# Substitutions in a minibinder against a DUF4274 domain-containing protein

The starting design was a 94-residue helical minibinder, modelled against a DUF4274 domain-containing protein from Eubacteriales. All structures and binding outcomes described here were computed, and none was measured in the laboratory.

Target sequence: MDKEKEKFIQQILYEKDIEEVLKVVQAINDPEMLYMYAYNYNWDNGFEIPKNIIFNDCCDLSTALMIFYSVDGYRYLQKKDEKNDSLKEWSVFIKELYNRILKNSFIKSNTKFVPPLNKVQIFKLKKVLGMEEHIFLEEIGSNDLNISL

Starting binder sequence: MDKLTIYLHANATPERWKKLVKLVMKVAKEGGSVDEIMKEEGLFDFPEKIQKKFRKAYEKVLKEVKDIDDEKEVQKHLHKSLKKAKEEIKKEFN

Co-folded model of the target and the binder:
Amino acid sequence: MDKEKEKFIQQILYEKDIEEVLKVVQAINDPEMLYMYAYNYNWDNGFEIPKNIIFNDCCDLSTALMIFYSVDGYRYLQKKDEKNDSLKEWSVFIKELYNRILKNSFIKSNTKFVPPLNKVQIFKLKKVLGMEEHIFLEEIGSNDLNISL
Amino acid sequence: MDKLTIYLHANATPERWKKLVKLVMKVAKEGGSVDEIMKEEGLFDFPEKIQKKFRKAYEKVLKEVKDIDDEKEVQKHLHKSLKKAKEEIKKEFN
Repeated sequence: MDKEKEKFIQQILYEKDIEEVLKVVQAINDPEMLYMYAYNYNWDNGFEIPKNIIFNDCCDLSTALMIFYSVDGYRYLQKKDEKNDSLKEWSVFIKELYNRILKNSFIKSNTKFVPPLNKVQIFKLKKVLGMEEHIFLEEIGSNDLNISL
Repeated sequence: MDKLTIYLHANATPERWKKLVKLVMKVAKEGGSVDEIMKEEGLFDFPEKIQKKFRKAYEKVLKEVKDIDDEKEVQKHLHKSLKKAKEEIKKEFN
């Protein structure tokens, strides 16, 4: 990742308003740029921008999985049928992302992803997950883009 | 943990974030207590171990931003400190 890309990502993280960020995120065609933006995304800003990330055609599987776990995907995998009116936006977002990951809707790139799960969590998930859900437990890629900006 | 998930996700909006940034700037400028931030964010409702993580994160931010007038720069400091605290909390509650 070069310095010009890092500066651009910092601008959409901290300087641009939400309307401009949405347009920029929709136009990104670099999978690594989407990953690095999403890795540094401030979730206190809600789900509108992340929705535009996961529906961008260049969003890769590593970015999708990283986002999934960033919004408490471990909890979602343990209890998929959860009802709480105050969590409706979260529930809608994470269910859509879950389904897109299962349907293999994302491209693959060299971006590294390691599930942020310890041995106990992996053991618990293997007890409740079907074979098709093992995609959530896989390590992929080799290019580590977990850079704090 | 359901309470932490509700805190993190139920009311996440750009407007709430901007309000929090402004509160941090006000407290830093006036030399106020981190307790004002903790109270406004409802953080006293969490177990003491979680409270300590958030307190440490906000105390660090207050020191870093006391001489910063640029709201965009303050939010950068706040985001990085809170992200670290939230990650540490999630590791503890595996």

In binder helix 1, Asp2 formed a salt bridge with target Arg75, Thr5 and Ile6 rested on target Leu87, and His9 lay against target Phe47, Val71 and Trp90 while hydrogen-bonding to Asp72. The following loop and helix 2 covered target Asn42, Asp44 and Asn45. Helix 5 ran from target Tyr14 and Glu15 past Asn40, and its Lys86 and Lys90 paired with target Asp44 and Asp72, respectively.

A script chose the substitutions, all in the binder. Each trial was built on and compared with the template, meaning the best design up to that point.

## Trial 1: p.Arg16Met and p.Lys72Tyr

Taken together, p.Arg16Met and p.Lys72Tyr amounted to a large loss for predicted binding. Binder Arg16 had only grazed target Asp44, whereas Lys72 had rested on target Glu15 and hydrogen-bonded to its backbone. The variant could not be placed reliably. Removing two positive charges near acidic residues may have been responsible, and the template was retained.

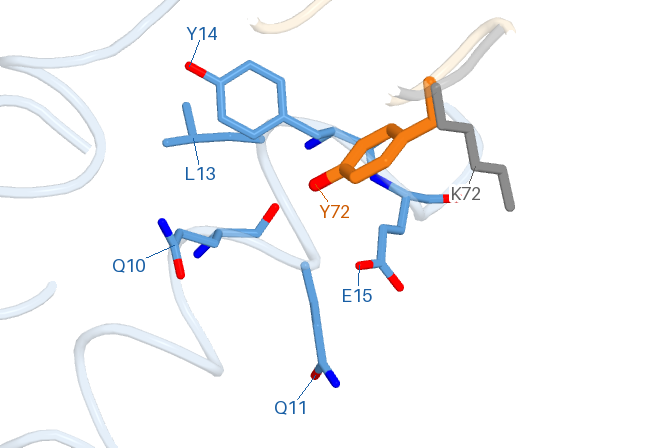
The p.Lys72Tyr substitution, overlaid on the earlier pose, with the old side chain in gray, the new one in orange and target residues including Tyr14 and Glu15 in blue. The close-ups each come from a single predicted structure, whose polar contacts are dashed; the discussion ignores those that don't recur across predictions.

## Trial 2: p.Ala12Gln, p.His79Ile and p.Asn94Leu

The affinity of the p.Ala12Gln, p.His79Ile and p.Asn94Leu variant was estimated to be far below the template's. Binder Ala12 had touched target Asp44, His79 had hydrogen-bonded to the target Asn40 backbone, and Asn94 had brushed target Tyr74 and Gln121. No dependable binding mode emerged, and the variant was dropped. An isoleucine side chain cannot replace histidine's hydrogen bond, although any of the substitutions could have contributed.

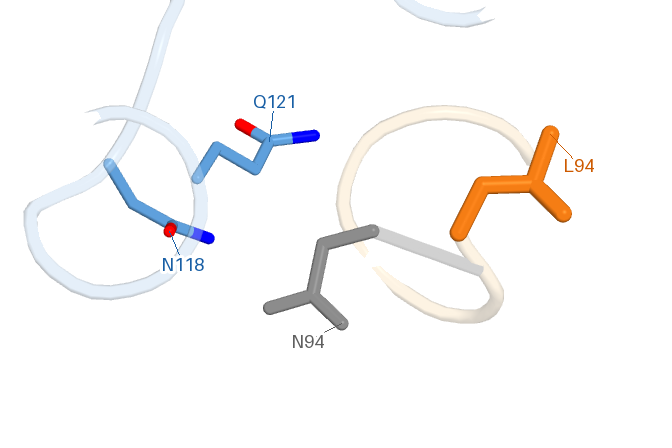
The p.Asn94Leu substitution, overlaid on the earlier pose, near target Asn118 and Gln121.

## Trial 3: p.Asn94Asp

The binder bearing p.Asn94Asp greatly underperformed the template in predicted binding and was discarded. Its position on the target became uncertain, which the faint contacts of binder Asn94 with target Tyr74 and Gln121 did not explain. Possibly this template could not accommodate another negative charge near target Asp72.

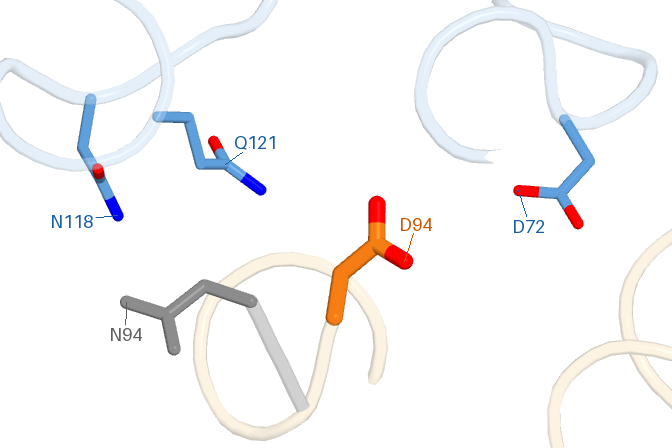
The p.Asn94Asp substitution with target Asp72, Asn118 and Gln121.

## Trial 4: p.Ile6Val and p.Lys76Arg

Following p.Ile6Val and p.Lys76Arg, modelled binding was enhanced, and both entered the template. The smaller binder Val6 kept the hydrophobic contact with target Leu87. Binder Arg76 lay against target Tyr14, as lysine had, and added a hydrogen bond to the target Leu149 backbone. Binder Thr5 also gained a hydrogen bond to target Arg75. This trial alone could not assign the improvement to either substitution.

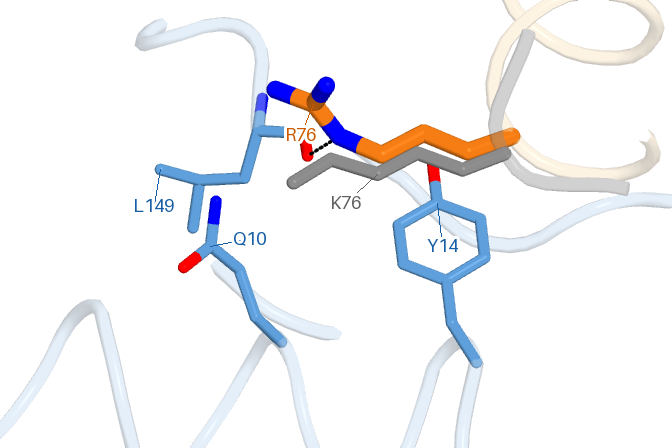
The p.Lys76Arg substitution with target Gln10, Tyr14 and Leu149.

## Trial 5: p.Leu8His, p.Ala12His and p.His79Gln

With p.Leu8His, p.Ala12His and p.His79Gln, predicted binding went down sharply, so the template stood. Binder Leu8 had scarcely reached target Asp44 and Asp72, while Ala12 and His79 had rested on target Asp44 and Asn42, respectively. No reliable complex was obtained. Crowding around target Asp44 and loss of the ring at binder position 79 were both plausible causes.

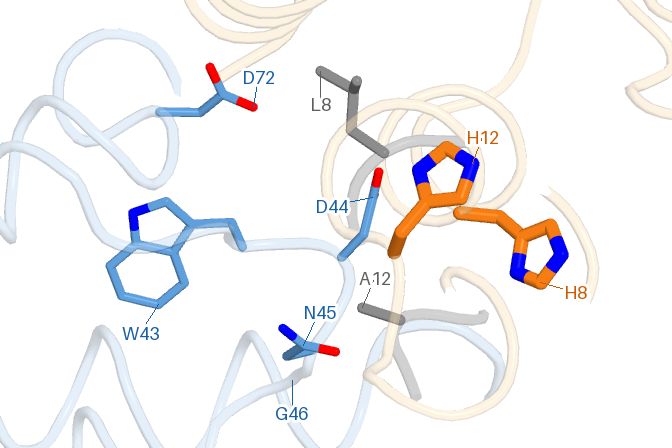
The p.Ala12His and p.Leu8His substitutions, overlaid on the earlier pose, near target Trp43, Asp44 and Asp72.

## Trial 6: p.Thr5Ala, p.Ala12Arg and p.Lys86Arg

Once p.Thr5Ala, p.Ala12Arg and p.Lys86Arg were made, the computed interaction remained about as strong as the template's, and none was adopted. Binder Ala5 still touched target Leu87 but lacked threonine's hydrogen bond to target Arg75. Binder Arg12 added a salt bridge to target Asp44, and Arg86 preserved the existing one. Elsewhere, binder Lys83 gained a hydrogen bond to the target Tyr39 backbone, while Lys90 lost its salt bridge to target Asp72. The gains and losses may have cancelled.

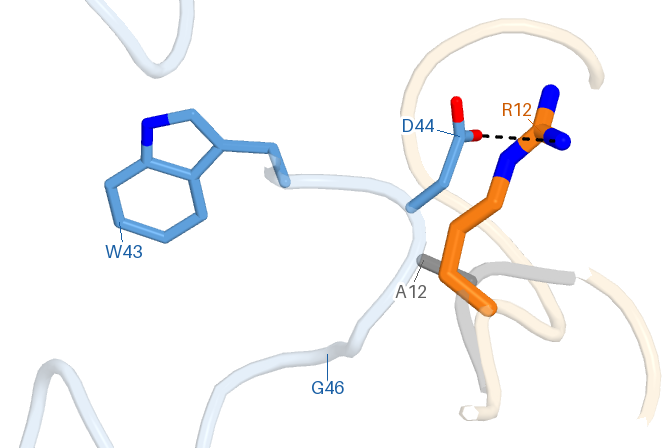
The p.Ala12Arg substitution with target Trp43, Asp44 and Gly46.

## Trial 7: p.Lys90Arg

As modelled, p.Lys90Arg was a gain for binding, and it joined the template. Like lysine, binder Arg90 lay against target Asp72, formed a salt bridge with it and hydrogen-bonded to the target Ser70 backbone. Its own backbone additionally bonded to target Gln121. The broad guanidinium group, with several hydrogen-bond donors, may have been better suited to engaging a carboxylate and a backbone carbonyl together.

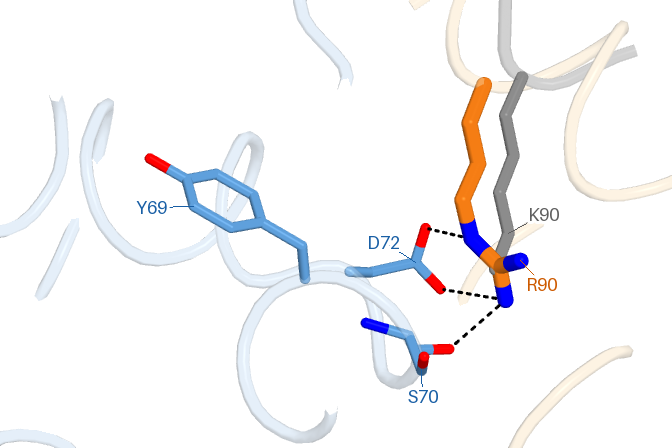
The p.Lys90Arg substitution with target Tyr69, Ser70 and Asp72.

## Trial 8: p.Arg76Lys

The p.Arg76Lys variant's affinity was estimated to be close to that of the template, which kept arginine. Binder Lys76 still lay against target Tyr14 but lacked the hydrogen bond to the target Leu149 backbone. That bond therefore seemed dispensable, suggesting indirectly that binder Val6 had mattered in trial 4.

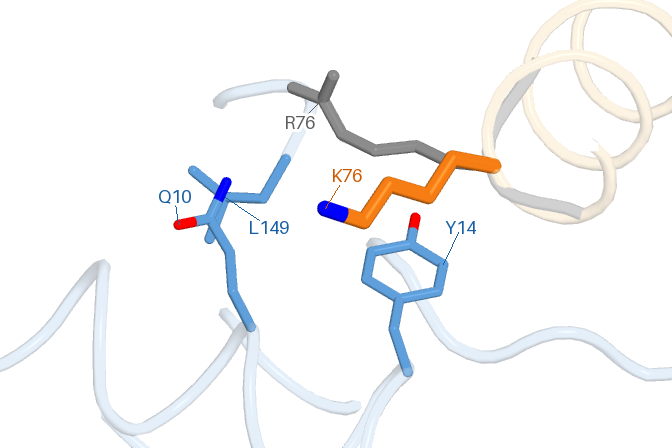
The p.Arg76Lys substitution with target Gln10, Tyr14 and Leu149.

## Trial 9: p.Thr5Glu and p.Asn94Thr

The binder bearing p.Thr5Glu and p.Asn94Thr fell far short of the template in predicted binding and was set aside. Binder Thr5 had nestled against target Leu87 and Trp90, and Asn94 against target Tyr74. The variant found no convincing placement. A carboxylate would probably suit the leucine and tryptophan patch poorly, but the terminal substitution could also have been responsible.

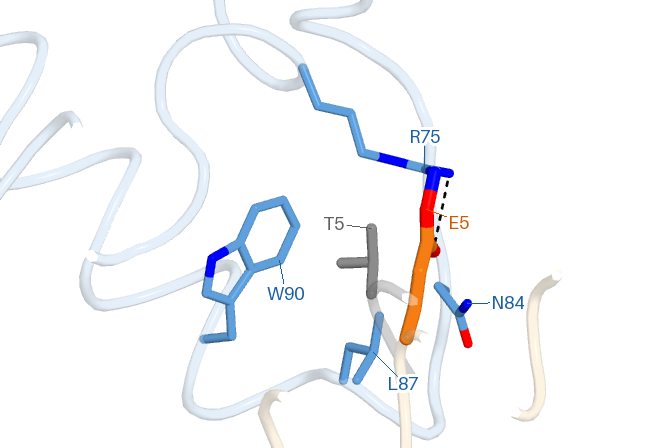
The p.Thr5Glu substitution with target Arg75, Leu87 and Trp90.

## Trial 10: p.Arg76Lys, p.Phe93Tyr and p.Asn94Asp

Following p.Arg76Lys, p.Phe93Tyr and p.Asn94Asp, predicted binding was enhanced, and this variant became the template. Binder Phe93 had made no stable contact, whereas Tyr93 lay against target Asp72 and Tyr74, hydrogen-bonded to Asp72 and reached target Gln121 through its backbone. The backbone of binder Asp94 bonded to target Tyr74 and Gln78, while position 76 again gave up its bond to target Leu149.

Aspartate at position 94 had been strongly disfavored in trial 3. The tyrosine hydroxyl may have anchored the terminus in an arrangement that accommodated it, although the binder had also acquired Val6 and Arg90 since then.

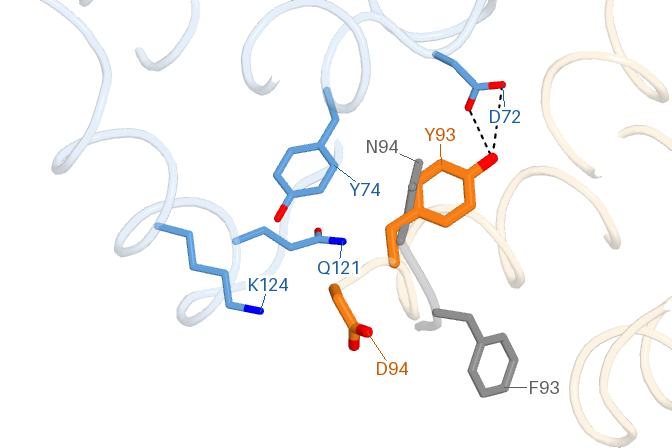
The p.Asn94Asp and p.Phe93Tyr substitutions, with the old binder overlaid on the new pose, near target Asp72, Tyr74 and Gln121.

## Trial 11: p.Ala10Ser and p.Thr13Lys

With p.Ala10Ser and p.Thr13Lys, computed binding stayed about level, and neither was kept. Binder Ser10 touched target Ser86 as alanine had, and Lys13 retained the backbone-to-backbone hydrogen bond with target Asp44. Such a bond needs no particular side chain, which probably explained the tolerance. A new salt bridge from binder Arg16 to target Asp44 brought no evident net benefit.

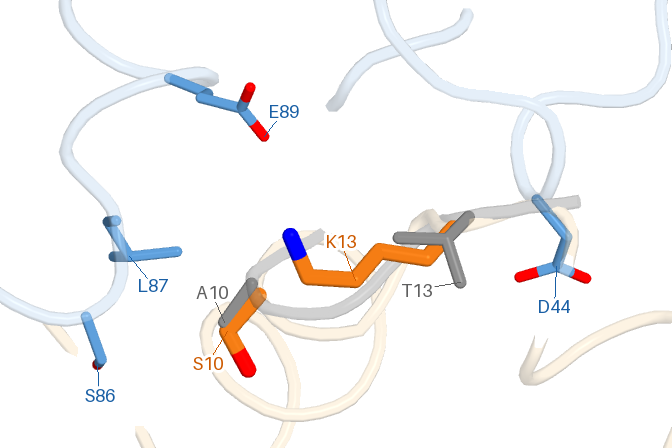
The p.Ala10Ser and p.Thr13Lys substitutions with target Asp44, Ser86 and Leu87.

## Trial 12: p.Leu8Tyr, p.His79Glu and p.Arg90Lys

Once p.Leu8Tyr, p.His79Glu and p.Arg90Lys were made, the predicted interaction was severely undermined, and the template was retained. Binder Leu8 had skimmed target Asp44 and Asp72, His79 had engaged target Asn40 and Asn42, and Arg90 had held target Ser70, Asp72 and Gln121. The variant had no well-defined position. It reversed the gain of trial 7, and a glutamate side chain could not be expected to donate histidine's hydrogen bond, but the individual costs remained unresolved.

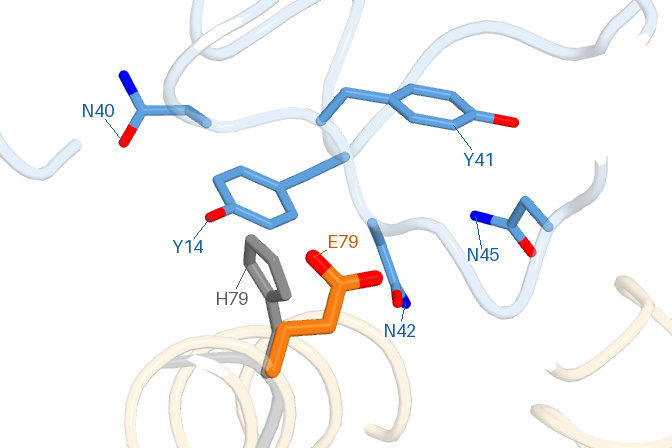
The p.His79Glu substitution, overlaid on the earlier pose, near target Tyr14, Asn40 and Asn42.

## Trial 13: p.Tyr93Asn

Judged by the predictions, p.Tyr93Asn was a large loss for binding, and it was not adopted. Binder Asn93 sustained none of tyrosine's contacts with target Asp72, Tyr74 and Gln121, and neighboring Asp94 lost its backbone bond to target Gln78. Although polar, asparagine was presumably too short to reach the carboxylate, and it offered no ring for packing.

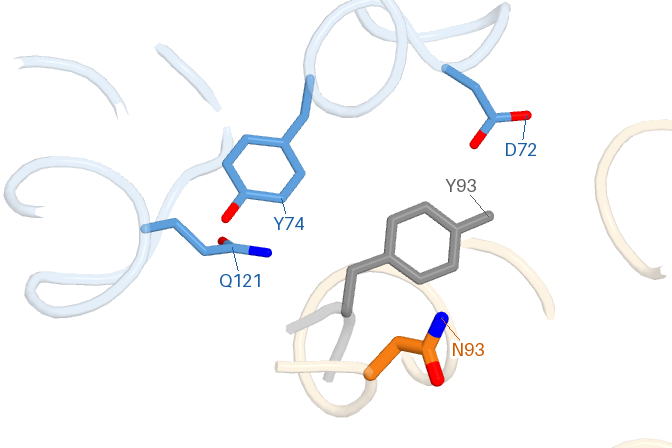
The p.Tyr93Asn substitution with target Asp72, Tyr74 and Gln121.

## Trial 14: p.Arg90Gln

The p.Arg90Gln variant's affinity was estimated to be much lower than the template's, so arginine stayed. Binder Gln90 hydrogen-bonded to target Asp72 but lost the salt bridge and the bonds to target Ser70 and Gln121. Binder Tyr93 and Asp94 also lost backbone bonds to target Gln121 and Tyr74, respectively. A long, positive side chain here thus appeared to help seat the whole terminus.

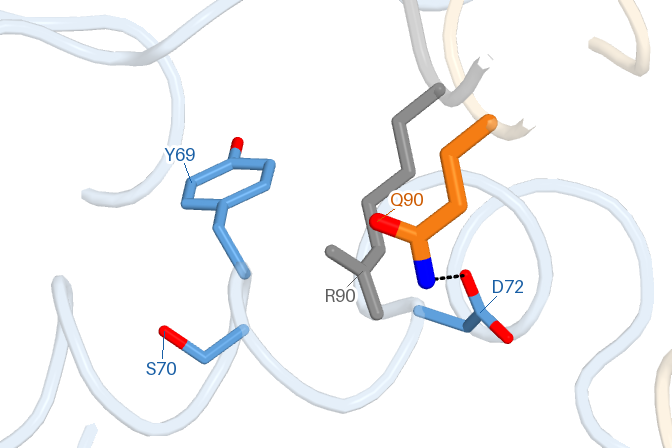
The p.Arg90Gln substitution with target Tyr69, Ser70 and Asp72.

## Trial 15: p.Asp2Ser, p.Arg16Lys and p.Tyr93Phe

The binder bearing p.Asp2Ser, p.Arg16Lys and p.Tyr93Phe underperformed the template in modelled binding by a wide margin and was discarded. Binder Ser2 touched target Arg75 without the former salt bridge, and neither Lys16 nor Phe93 made a lasting contact. Binder Asp94 lost both backbone bonds and lay near the like charge of target Asp72. This fitted an anchoring role for the tyrosine hydroxyl, although the other substitutions prevented firm attribution.

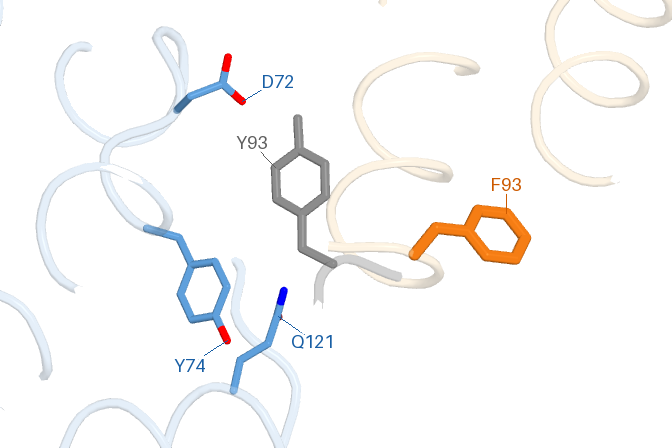
The p.Tyr93Phe substitution with target Asp72, Tyr74 and Gln121.

## Trial 16: p.Lys72Gln, p.His79Asn and p.Lys83Arg

Following p.Lys72Gln, p.His79Asn and p.Lys83Arg, predicted binding was greatly reduced, and the template stood. Binder Lys72 had only glanced off target Tyr14 and Glu15, and Lys83 off target Tyr39, whereas His79 had bonded to the target Asn40 backbone and rested on Asn42. No trustworthy arrangement was found. Loss of histidine, which had the firmest contacts, was a likely but unproven cause.

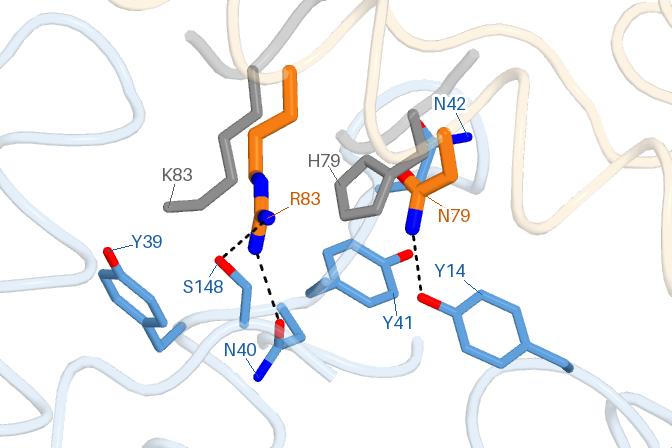
The p.His79Asn and p.Lys83Arg substitutions with target Tyr39, Asn40 and Asn42.

## Final design: p.Ile6Val, p.Lys90Arg, p.Phe93Tyr and p.Asn94Asp

The best design was that of trial 10, with a confidently modelled interface and far better predicted binding than the start. Binder position 76 had returned to lysine.

Final binder sequence: MDKLTVYLHANATPERWKKLVKLVMKVAKEGGSVDEIMKEEGLFDFPEKIQKKFRKAYEKVLKEVKDIDDEKEVQKHLHKSLKKAKEEIRKEYD

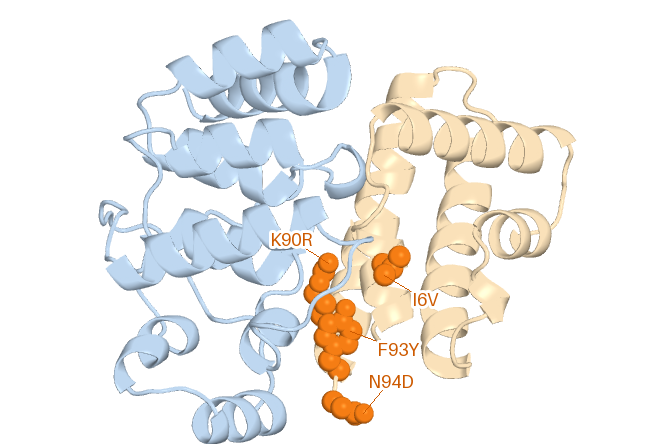
The final complex, with the target in pale blue, the binder in pale orange and side chains differing from the start as orange spheres.

## What the predictions favored

The clearest preferences centered on target Asp72. At binder position 90, arginine surpassed lysine and far surpassed glutamine. At position 93, tyrosine was favored, apparently for combining a ring against target Tyr74 with a hydroxyl for Asp72. Binder Asp94 was favored only in designs containing both Arg90 and Tyr93.

Elsewhere, favored binders kept His79 against target Asn40 and Asn42, a positive residue at 86 for target Asp44, and compact, uncharged residues at 5 and 6 for target Leu87. They also retained Asp2 opposite target Arg75, along with His9 and Trp17, whose contacts were never tested by substitution. Binder positions 10, 13 and 76 tolerated the alternatives tried, and extra salt bridges to target Asp44 accompanied no net gain.

The predictions argued against shortening binder Tyr93, neutralizing Arg90 or introducing Asp94 alone. Replacing binder His79, placing an acid at position 5 and removing the positive charges at 16 and 72 also appeared best avoided, though each was tested only alongside other changes.